# Reading a minibinder's interface with a Spirosoma DUF596 protein

The starting design is an 83-residue helical minibinder that rests mainly on its first and third helices. Its target is a DUF596 domain-containing protein from Spirosoma, possibly just one domain of it.

Target: MTLSIDTYTSIIDHLKSQFFATGELWAVTAYANDYGIIGDYTSYKNRIDLFSSVLEEILRMKEARVGSKGEFLSGSPEEQDTQFKNAFPTTLEEMNEKAAYWWYLDECPGGLVWYTDIDDNEFETSPTGDGRFYLWT

Starting design: PERREKLFLEYLSRVKDSLAEIAEENPSLGDYFEDVKDEIEQWQAVVDDDDATEEEKRDVMRKYNKAMRKFAKALSAEEEARQ

Predicted structure:
């Protein structure tokens, strides 16, 4: 699925405003209609499709990376999104039971690591050759 | 913007309630839950505080994630022990 650039920007700015991670992106998919997105978001498939669309856009726009335990996930945005699709619990019922903590389990591919221009030694950052730092969630 | 804040505060409350139920069913997770609960309540307070700095927001987010990782690791260990 493809959303307008304004819709992507609205969701991504919300996530970035509090340094939210993939669990909070999942929460956003339950409230998709508040972003003007048309569809039935009681549907597990529709929530996964929206999650995937926004995650791929975050990665394409280079707003964040996916990382776990100090290591970044490899692959294209689409390959990383496929890892999430393969890792989600099979049923919505199971996902609803686990939604609070699933994002921190080993079966989850990782969390969002936001790019930041802040050089602040008090935070988990990893400088790069491009002068950017990363804020680990 | 006020609606997004309200939705986020409701989200944190649902996380707290969900984890509380798990801790009630698994008493060994009690201390881990108390740590996460404390960070959830701190994050809720920071969201409500119009004077909260960006540094305070980042700090509570990191402490919350750290507490959550410890909870999830302890829960996984508990589930493995019950096989």
């Amino acid at each position: 699925m493809t959303l307008s650039i304004d819709t992507y920007t609205s969701i991504i700015d919300h996530l970035k405003s509090q340094f939210f991670a993939t669990g909070e992106l999942w929460a956003v998919t339950a409230y998709a209609n508040d972003y003007g997105i048309i569809g039935d978001y009681t549907s597990y498939k529709n929530r996964i499709d929206l999650f995937s669309s926004v995650l791929e856009e975050i990665l394409r726009m280079k707003e964040a990376r996916v990382g776990s335990k100090g290591e970044f996930l490899s692959g294209s945005p689409e390959e990383q999104d496929t890892q999430f699709k393969n890792a989600f619990p099979t049923t919505l019922e199971e996902m609803n039971e686990k939604a609070a903590y699933w994002w921190y389990l080993d079966e989850c591919p990782g969390g969002l690591v936001w790019y930041t221009d802040i050089d602040d030694n008090e935070f988990e950052t990893s400088p790069t050759g491009d002068g950017r730092f990363y804020l680990w969630t | 913007p006020e609606r997004r804040e309200k939705l986020f505060l409701e989200y944190l409350s649902r996380v707290k309630d969900s984890l509380a139920e798990i801790a009630e069913e698994n008493p060994s997770l009690g201390d881990y839950f108390e740590d996460v609960k404390d960070e959830i309540e701190q994050w809720q307070a920071v969201v409500d505080d119009d004077d909260a700095t960006e540094e305070e927001k980042r700090d509570v987010m990191r402490k919350y994630n750290k507490a959550m990782r410890k909870f999830a690791k302890a829960l996984s260990a508990e589930e493995e022990a019950r096989q």

Binder helix 1 runs from the target's Asp34 and Tyr31 to its Ala100 and Tyr101. Helix 3 covers target Phe19, Leu135 and Tyr104, while helix 2 touches target Gln18 and Phe20. All structures and binding effects here come from computation rather than measurement. Each round changes the best design so far, called the parent.

## Helices 1 and 3 across the target face

Problem: What do L19E in helix 1 and R69K in helix 3 do to the starting design?

Solution: The pair is predicted to be deleterious and is dropped. Binder Lys69 keeps arginine's contacts with target Tyr104 and Thr137 and adds a salt bridge to Glu124. Binder Glu19 still touches target Ala100, but putting a charge against this nonpolar residue may be costly.

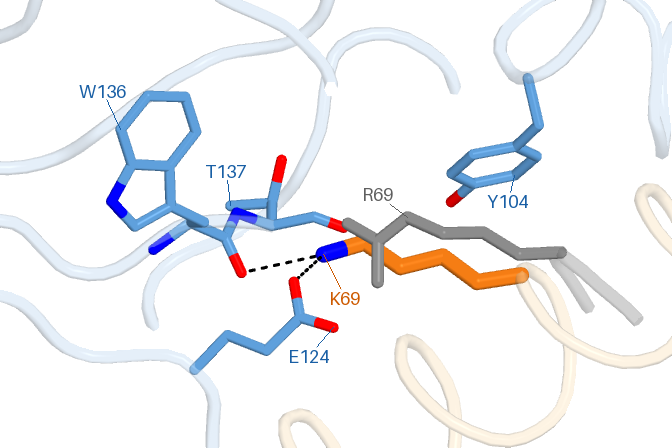
R69K near target Tyr104, Glu124 and Thr137, with the old side chain gray, the new one orange and target residues blue. Dashes in these pictures mark polar contacts in a single prediction; the text counts only contacts that most of the models share.

Problem: How does the design respond to F8M in helix 1 with K57R and R58L in helix 3?

Solution: Predicted affinity is higher, and this becomes the parent. Binder Met8 keeps target Phe20 and reaches His14, while binder Arg57 adds a hydrogen bond to target Gln18. Binder Leu58 gives up a salt bridge to target Asp120 and adds Ile118 to its hydrophobic neighbors. Any of these could contribute.

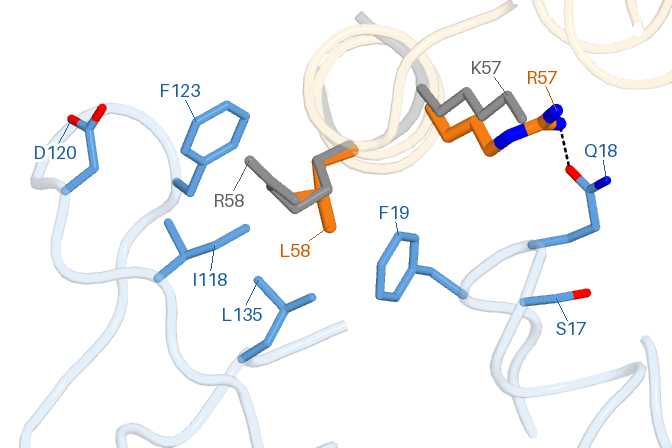
R58L and K57R beside target Gln18, Phe19, Ile118 and Asp120.

Problem: What follows from M61S and N65H, a turn apart on helix 3?

Solution: Together they are predicted to be beneficial, and both carry forward. Binder Ser61 gives up methionine's reach to target Leu135 but hydrogen-bonds to the Phe19 backbone. Binder His65 keeps the hydrogen bond to target Tyr104 and lies against Thr137 instead of bonding to its backbone. A small residue beside a broader ring may fit better.

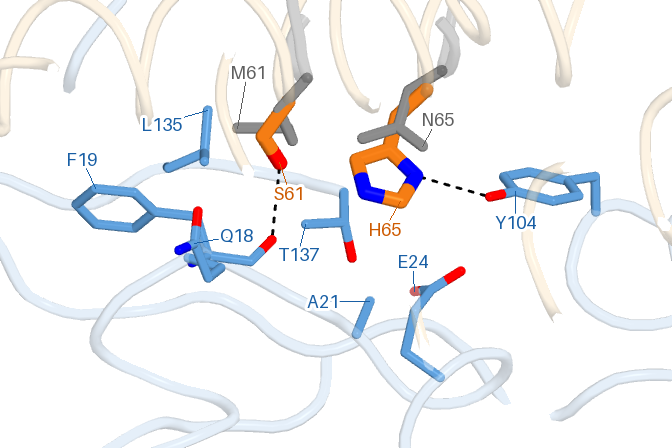
N65H and M61S near target Phe19, Tyr104 and Thr137.

Problem: How do R4D in helix 1 and E55R and R62F in helix 3 fare?

Solution: The combination is predicted to be harmful, so the parent stays. Binder Arg55 gains a salt bridge to target Asp120, but binder Phe62 forfeits those to Asp120 and Glu122, setting a nonpolar ring in an acidic loop. Binder Asp4 loses the bond to target Ser10 and brings negative charge toward Asp34. Either mismatch could be responsible.

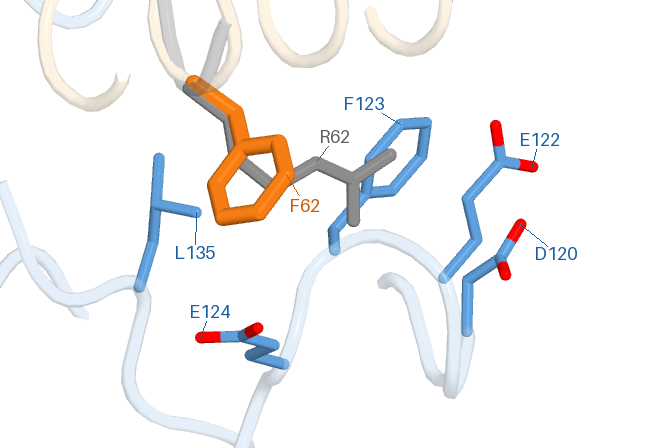
R62F beside target Asp120, Glu122, Phe123 and Glu124.

Problem: What about M8K and R14L in helix 1, plus R57T in helix 3?

Solution: Predicted affinity is lower, and none is kept. Binder Lys8 bonds to target Ser17 but leaves Glu24 and Ala27, and its charge may sit poorly against Phe20. Binder Leu14 and Thr57 lose the arginines' hydrogen bonds to target Tyr31 and Gln18, respectively.

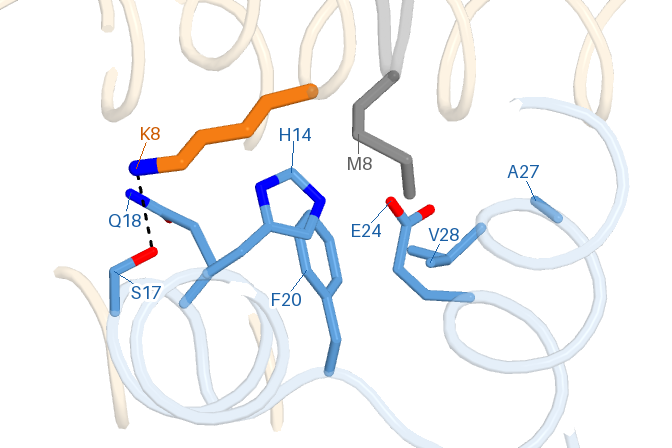
M8K among target Ser17, Phe20, Glu24 and Ala27.

## Helix 2 and the surroundings of target Phe19

Problem: What happens with E39A in helix 2 and the reversion L58R?

Solution: They are predicted to be neutral, and the parent stands. Binder position 39 has no lasting contact either way. Binder Arg58 retains target Phe19, Ile118 and Leu135 and regains the Asp120 salt bridge. Its long stem apparently substitutes for leucine, suggesting that the second round's gain came from position 8 or 57.

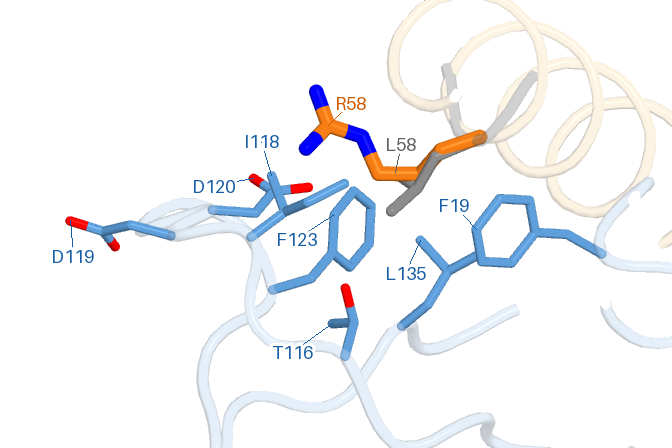
L58R near target Phe19, Ile118, Asp120 and Leu135.

Problem: And if L58R comes with W43S in helix 2?

Solution: This pairing is predicted to be harmless but brings no gain and is set aside. Binder Arg58 behaves as before. Binder Ser43 only grazes target Phe20, where tryptophan covered both Phe20 and Glu24, so the large ring seems dispensable.

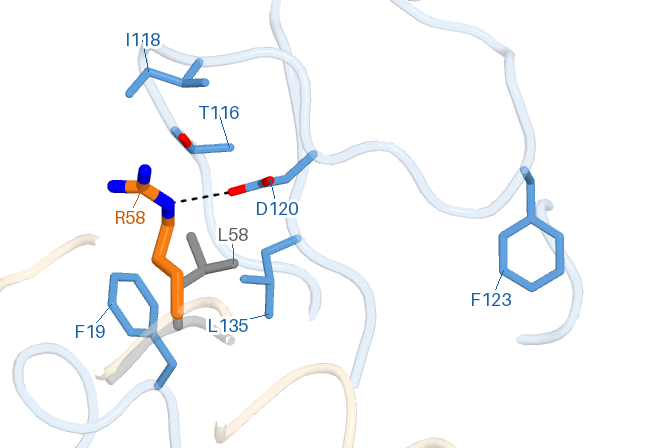
L58R with target Phe19, Asp120, Phe123 and Leu135.

Problem: What comes of L19R in helix 1 with the reversion R57K?

Solution: Predicted affinity is much lower, and both are discarded. Binder Lys57 loses the hydrogen bond to target Gln18. Binder Arg19 bonds to the target's Ala100 backbone, but binder Ile22 and Met68 lose touch with target Tyr101. As with glutamate, a charge at binder position 19 may disturb this hydrophobic patch.

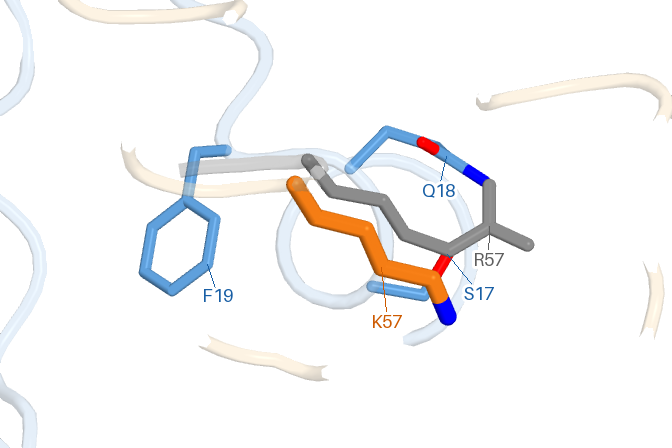
R57K beside target Ser17, Gln18 and Phe19.

Problem: Where does R3E in helix 1, with L58Q and S61A in helix 3, leave the design?

Solution: Predicted affinity is about level, so the parent remains. Binder Glu3 turns a salt bridge with target Asp34 into a like-charge approach. Binder Gln58 adds hydrogen bonds to target Thr116 and Asp120. Binder Ala61 cannot bond to the target's Phe19 backbone, but binder His65 takes over. Gains and losses may cancel.

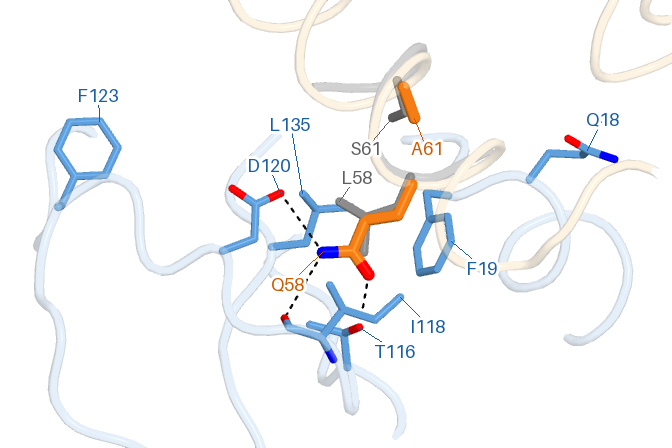
L58Q and S61A near target Phe19, Thr116 and Asp120.

Problem: What is the effect of R14Q in helix 1 and S61V in helix 3?

Solution: The effect is predicted to be neutral, and neither is adopted. Binder Gln14 loses the hydrogen bond to target Tyr31. Binder Val61 trades serine's bond to target Phe19 for contact with Leu135. Neither hydrogen bond appears essential.

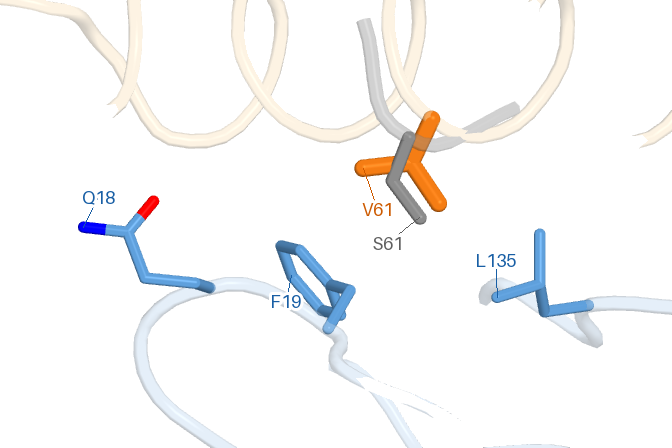
S61V beside target Gln18, Phe19 and Leu135.

Problem: How does S18Q in helix 1 combine with S61A?

Solution: Predicted affinity hardly moves, and the parent is retained. Where serine only brushed target Ala100, binder Gln18 bonds to the backbone of target Asn96, Glu97 and Ala100. Binder His65 again covers for the missing serine at 61. The new bonds may merely replace bonds to water.

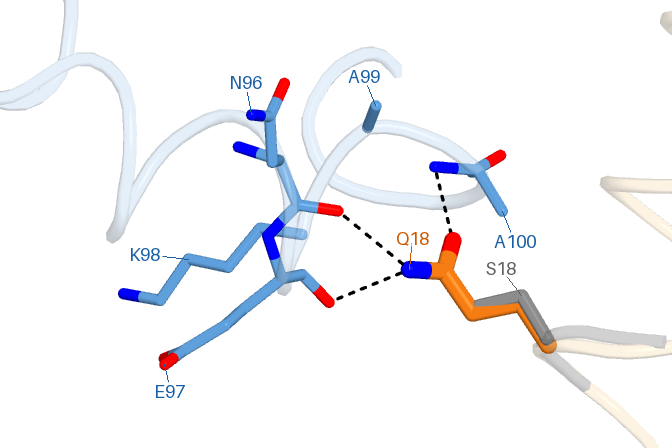
S18Q along the target stretch from Asn96 to Ala100.

Problem: What do L7V and M8I in helix 1 do alongside S61L?

Solution: The set is predicted to be strongly deleterious and is dropped. Binder Val7 keeps target Tyr31 but loses Asp34, and binder Ile8 shifts from target Glu24 and Ala27 toward His14 and Gln18. Binder Leu61 loses the backbone bond to target Phe19. Since alanine and valine are tolerated there, bulk is a likelier problem, as is the branching at 7 and 8.

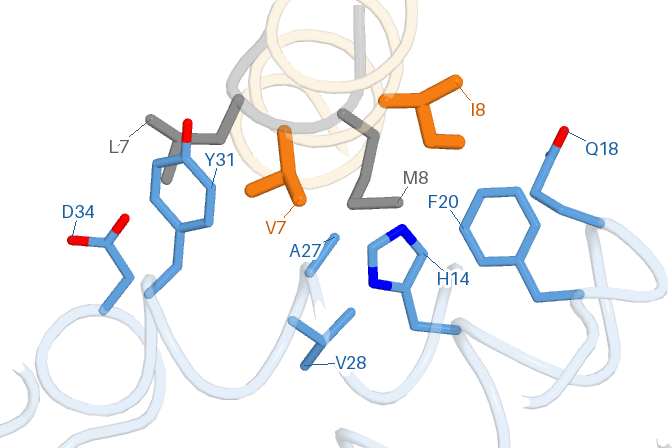
M8I and L7V near target His14, Phe20, Ala27 and Tyr31.

## The target's loops and the helices beside them

Problem: How do E54R and M68Q, toward opposite ends of helix 3, fare?

Solution: They are predicted to be helpful and enter the parent. Binder Arg54 stays on target Phe19 and forms a salt bridge with Asp117, replacing a negative charge beside an acidic loop. Binder Gln68 keeps target Tyr104 and exchanges contact with Tyr101 for a bond to the Ala100 backbone. Both are plausible sources of the gain.

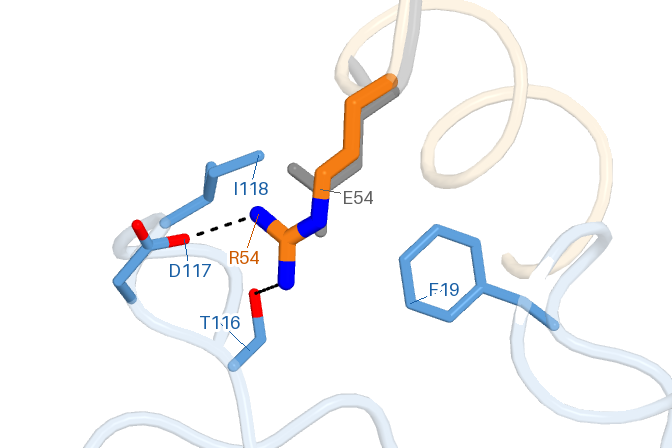
E54R near target Phe19, Asp117 and Ile118.

Problem: What results from R4F in helix 1 and W43L in helix 2?

Solution: The swap is predicted to be neutral and is not kept. Binder Phe4 abandons hydrogen bonds to target Ser10 and Asp34 and nestles among His14, Leu15, Phe20 and Val28, so nonpolar contact may replace polar. Binder Leu43 still covers target Phe20.

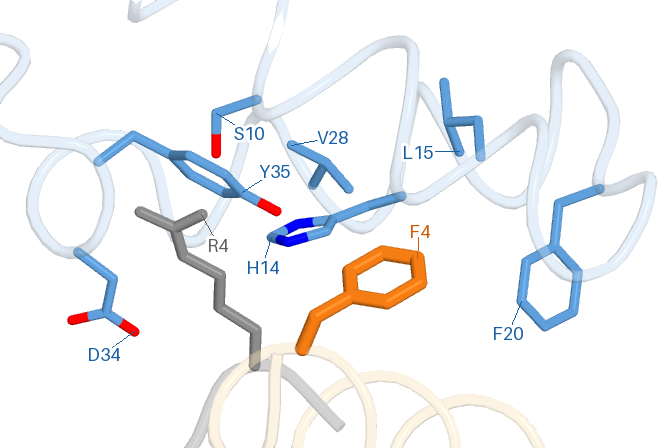
R4F among target His14, Leu15, Phe20 and Val28.

Problem: What about R4K in helix 1 with R57Y in helix 3?

Solution: Predicted affinity falls, so the parent holds. Binder Lys4 keeps target Ser10 and Tyr35 but loses the Asp34 backbone bond. Binder Tyr57 rests on target Gln18 and Phe19 without arginine's hydrogen bond. Position 57 is suspect, though that bond also disappears in some neutral rounds and cannot be the whole explanation.

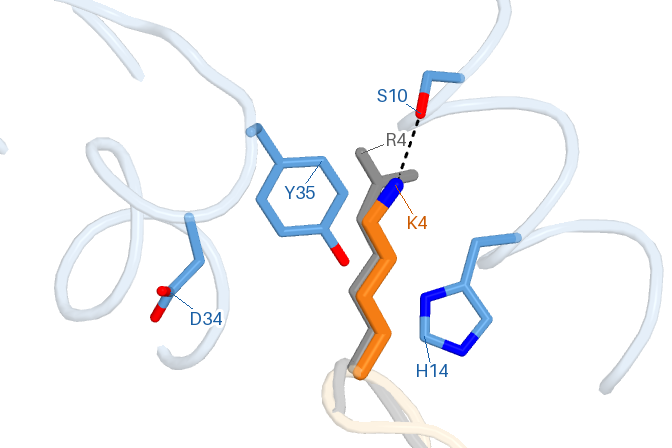
R4K beside target Ser10, Asp34 and Tyr35.

Problem: What follows from Y11I in helix 1 and V47H in helix 2?

Solution: The pair is predicted to be very harmful and is discarded. Binder Ile11 retains only target Ala27, losing tyrosine's contact with Glu24 and its bond to the Gly23 backbone. Binder His47 keeps valine's partners, target Gln18 and Phe20, but is larger and more polar. Losing the tyrosine's reach is a plausible cause, though not isolated.

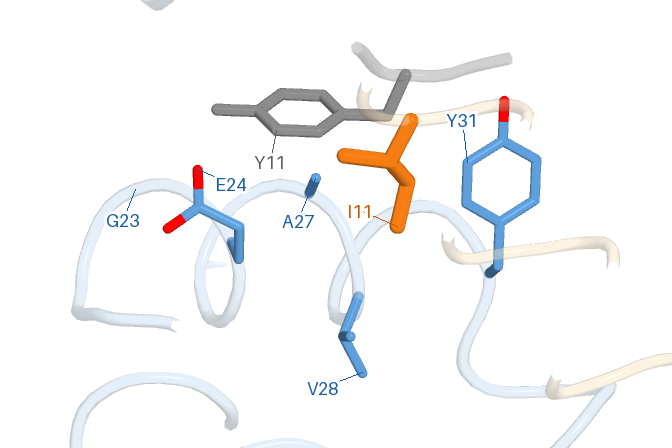
Y11I near target Gly23, Glu24 and Ala27.

Problem: How does the design respond to R4H in helix 1 and R69L in helix 3?

Solution: These changes are predicted to be harmless, with no gain to carry forward. Binder His4 loses target Ser10 but keeps Asp34 and Tyr35 and adds His14. Binder Leu69 stays on target Tyr104 without the bonds to Glu122 and Thr137, which therefore seem optional.

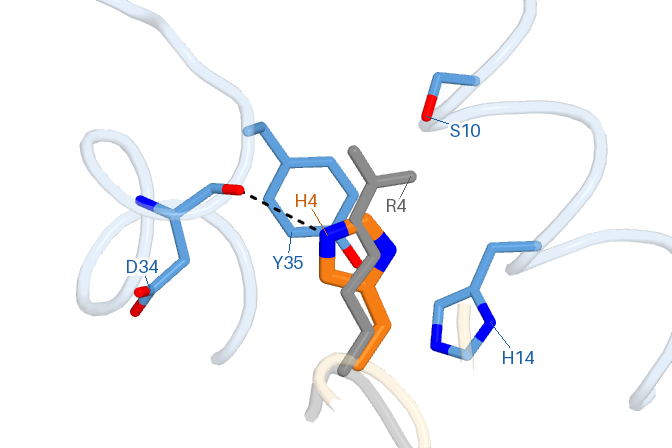
R4H beside target His14, Asp34 and Tyr35.

Problem: What do the reversion M8F and L19I, both in helix 1, bring?

Solution: Predicted affinity is far lower, and neither is kept. Binder Phe8 adds target His14 and Val28 to methionine's partners, while binder Ile19 keeps target Ala100 and Tyr101. The contacts do not explain the drop, though side-chain shape may matter.

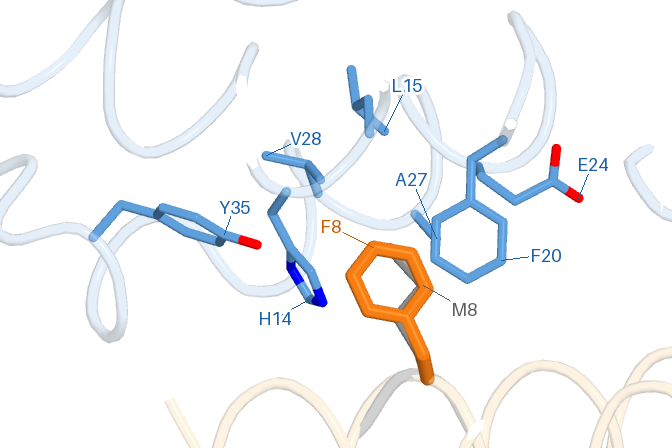
M8F among target His14, Phe20, Glu24 and Val28.

## The whole interface

The best design carries F8M, E54R, K57R, R58L, M61S, N65H and M68Q. Its predicted affinity is much higher than the starting design's, and its interface is modelled with confidence.

Final design: PERREKLMLEYLSRVKDSLAEIAEENPSLGDYFEDVKDEIEQWQAVVDDDDATREERLDVSRKYHKAQRKFAKALSAEEEARQ

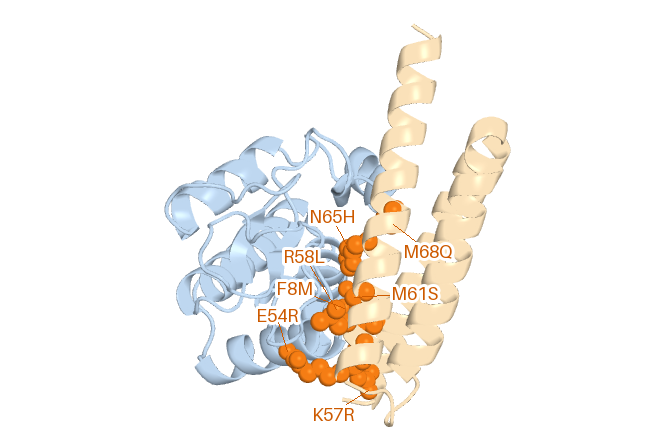
The final complex, with the target pale blue, the binder pale orange and side chains that differ from the start as orange spheres.

Because changes come in groups, each position's role is an inference. On helix 1, the predictions favor flexible Met8 against target Phe20, aromatic Tyr11 over target Glu24 and Ala27, Leu7 on target Tyr31, and Leu19 on target Ala100 and Tyr101.

On helix 3, they favor Arg57 at target Gln18, a small residue at 61 against target Phe19, and His65 and Gln68 beside target Tyr104. Binder Arg54 and Arg62 suit the acidic loop holding target Asp117 and Asp120. Position 58 accepts leucine, arginine or glutamine, and positions 14, 43 and 69 also allow some freedom.

The predictions argue against charge at binder position 19, bulk at 61, an aromatic ring at 62, and replacing Met8, Tyr11 or Arg57. They favor side chains that fit this surface in shape and charge, since extra hydrogen bonds alone often bring no predicted gain.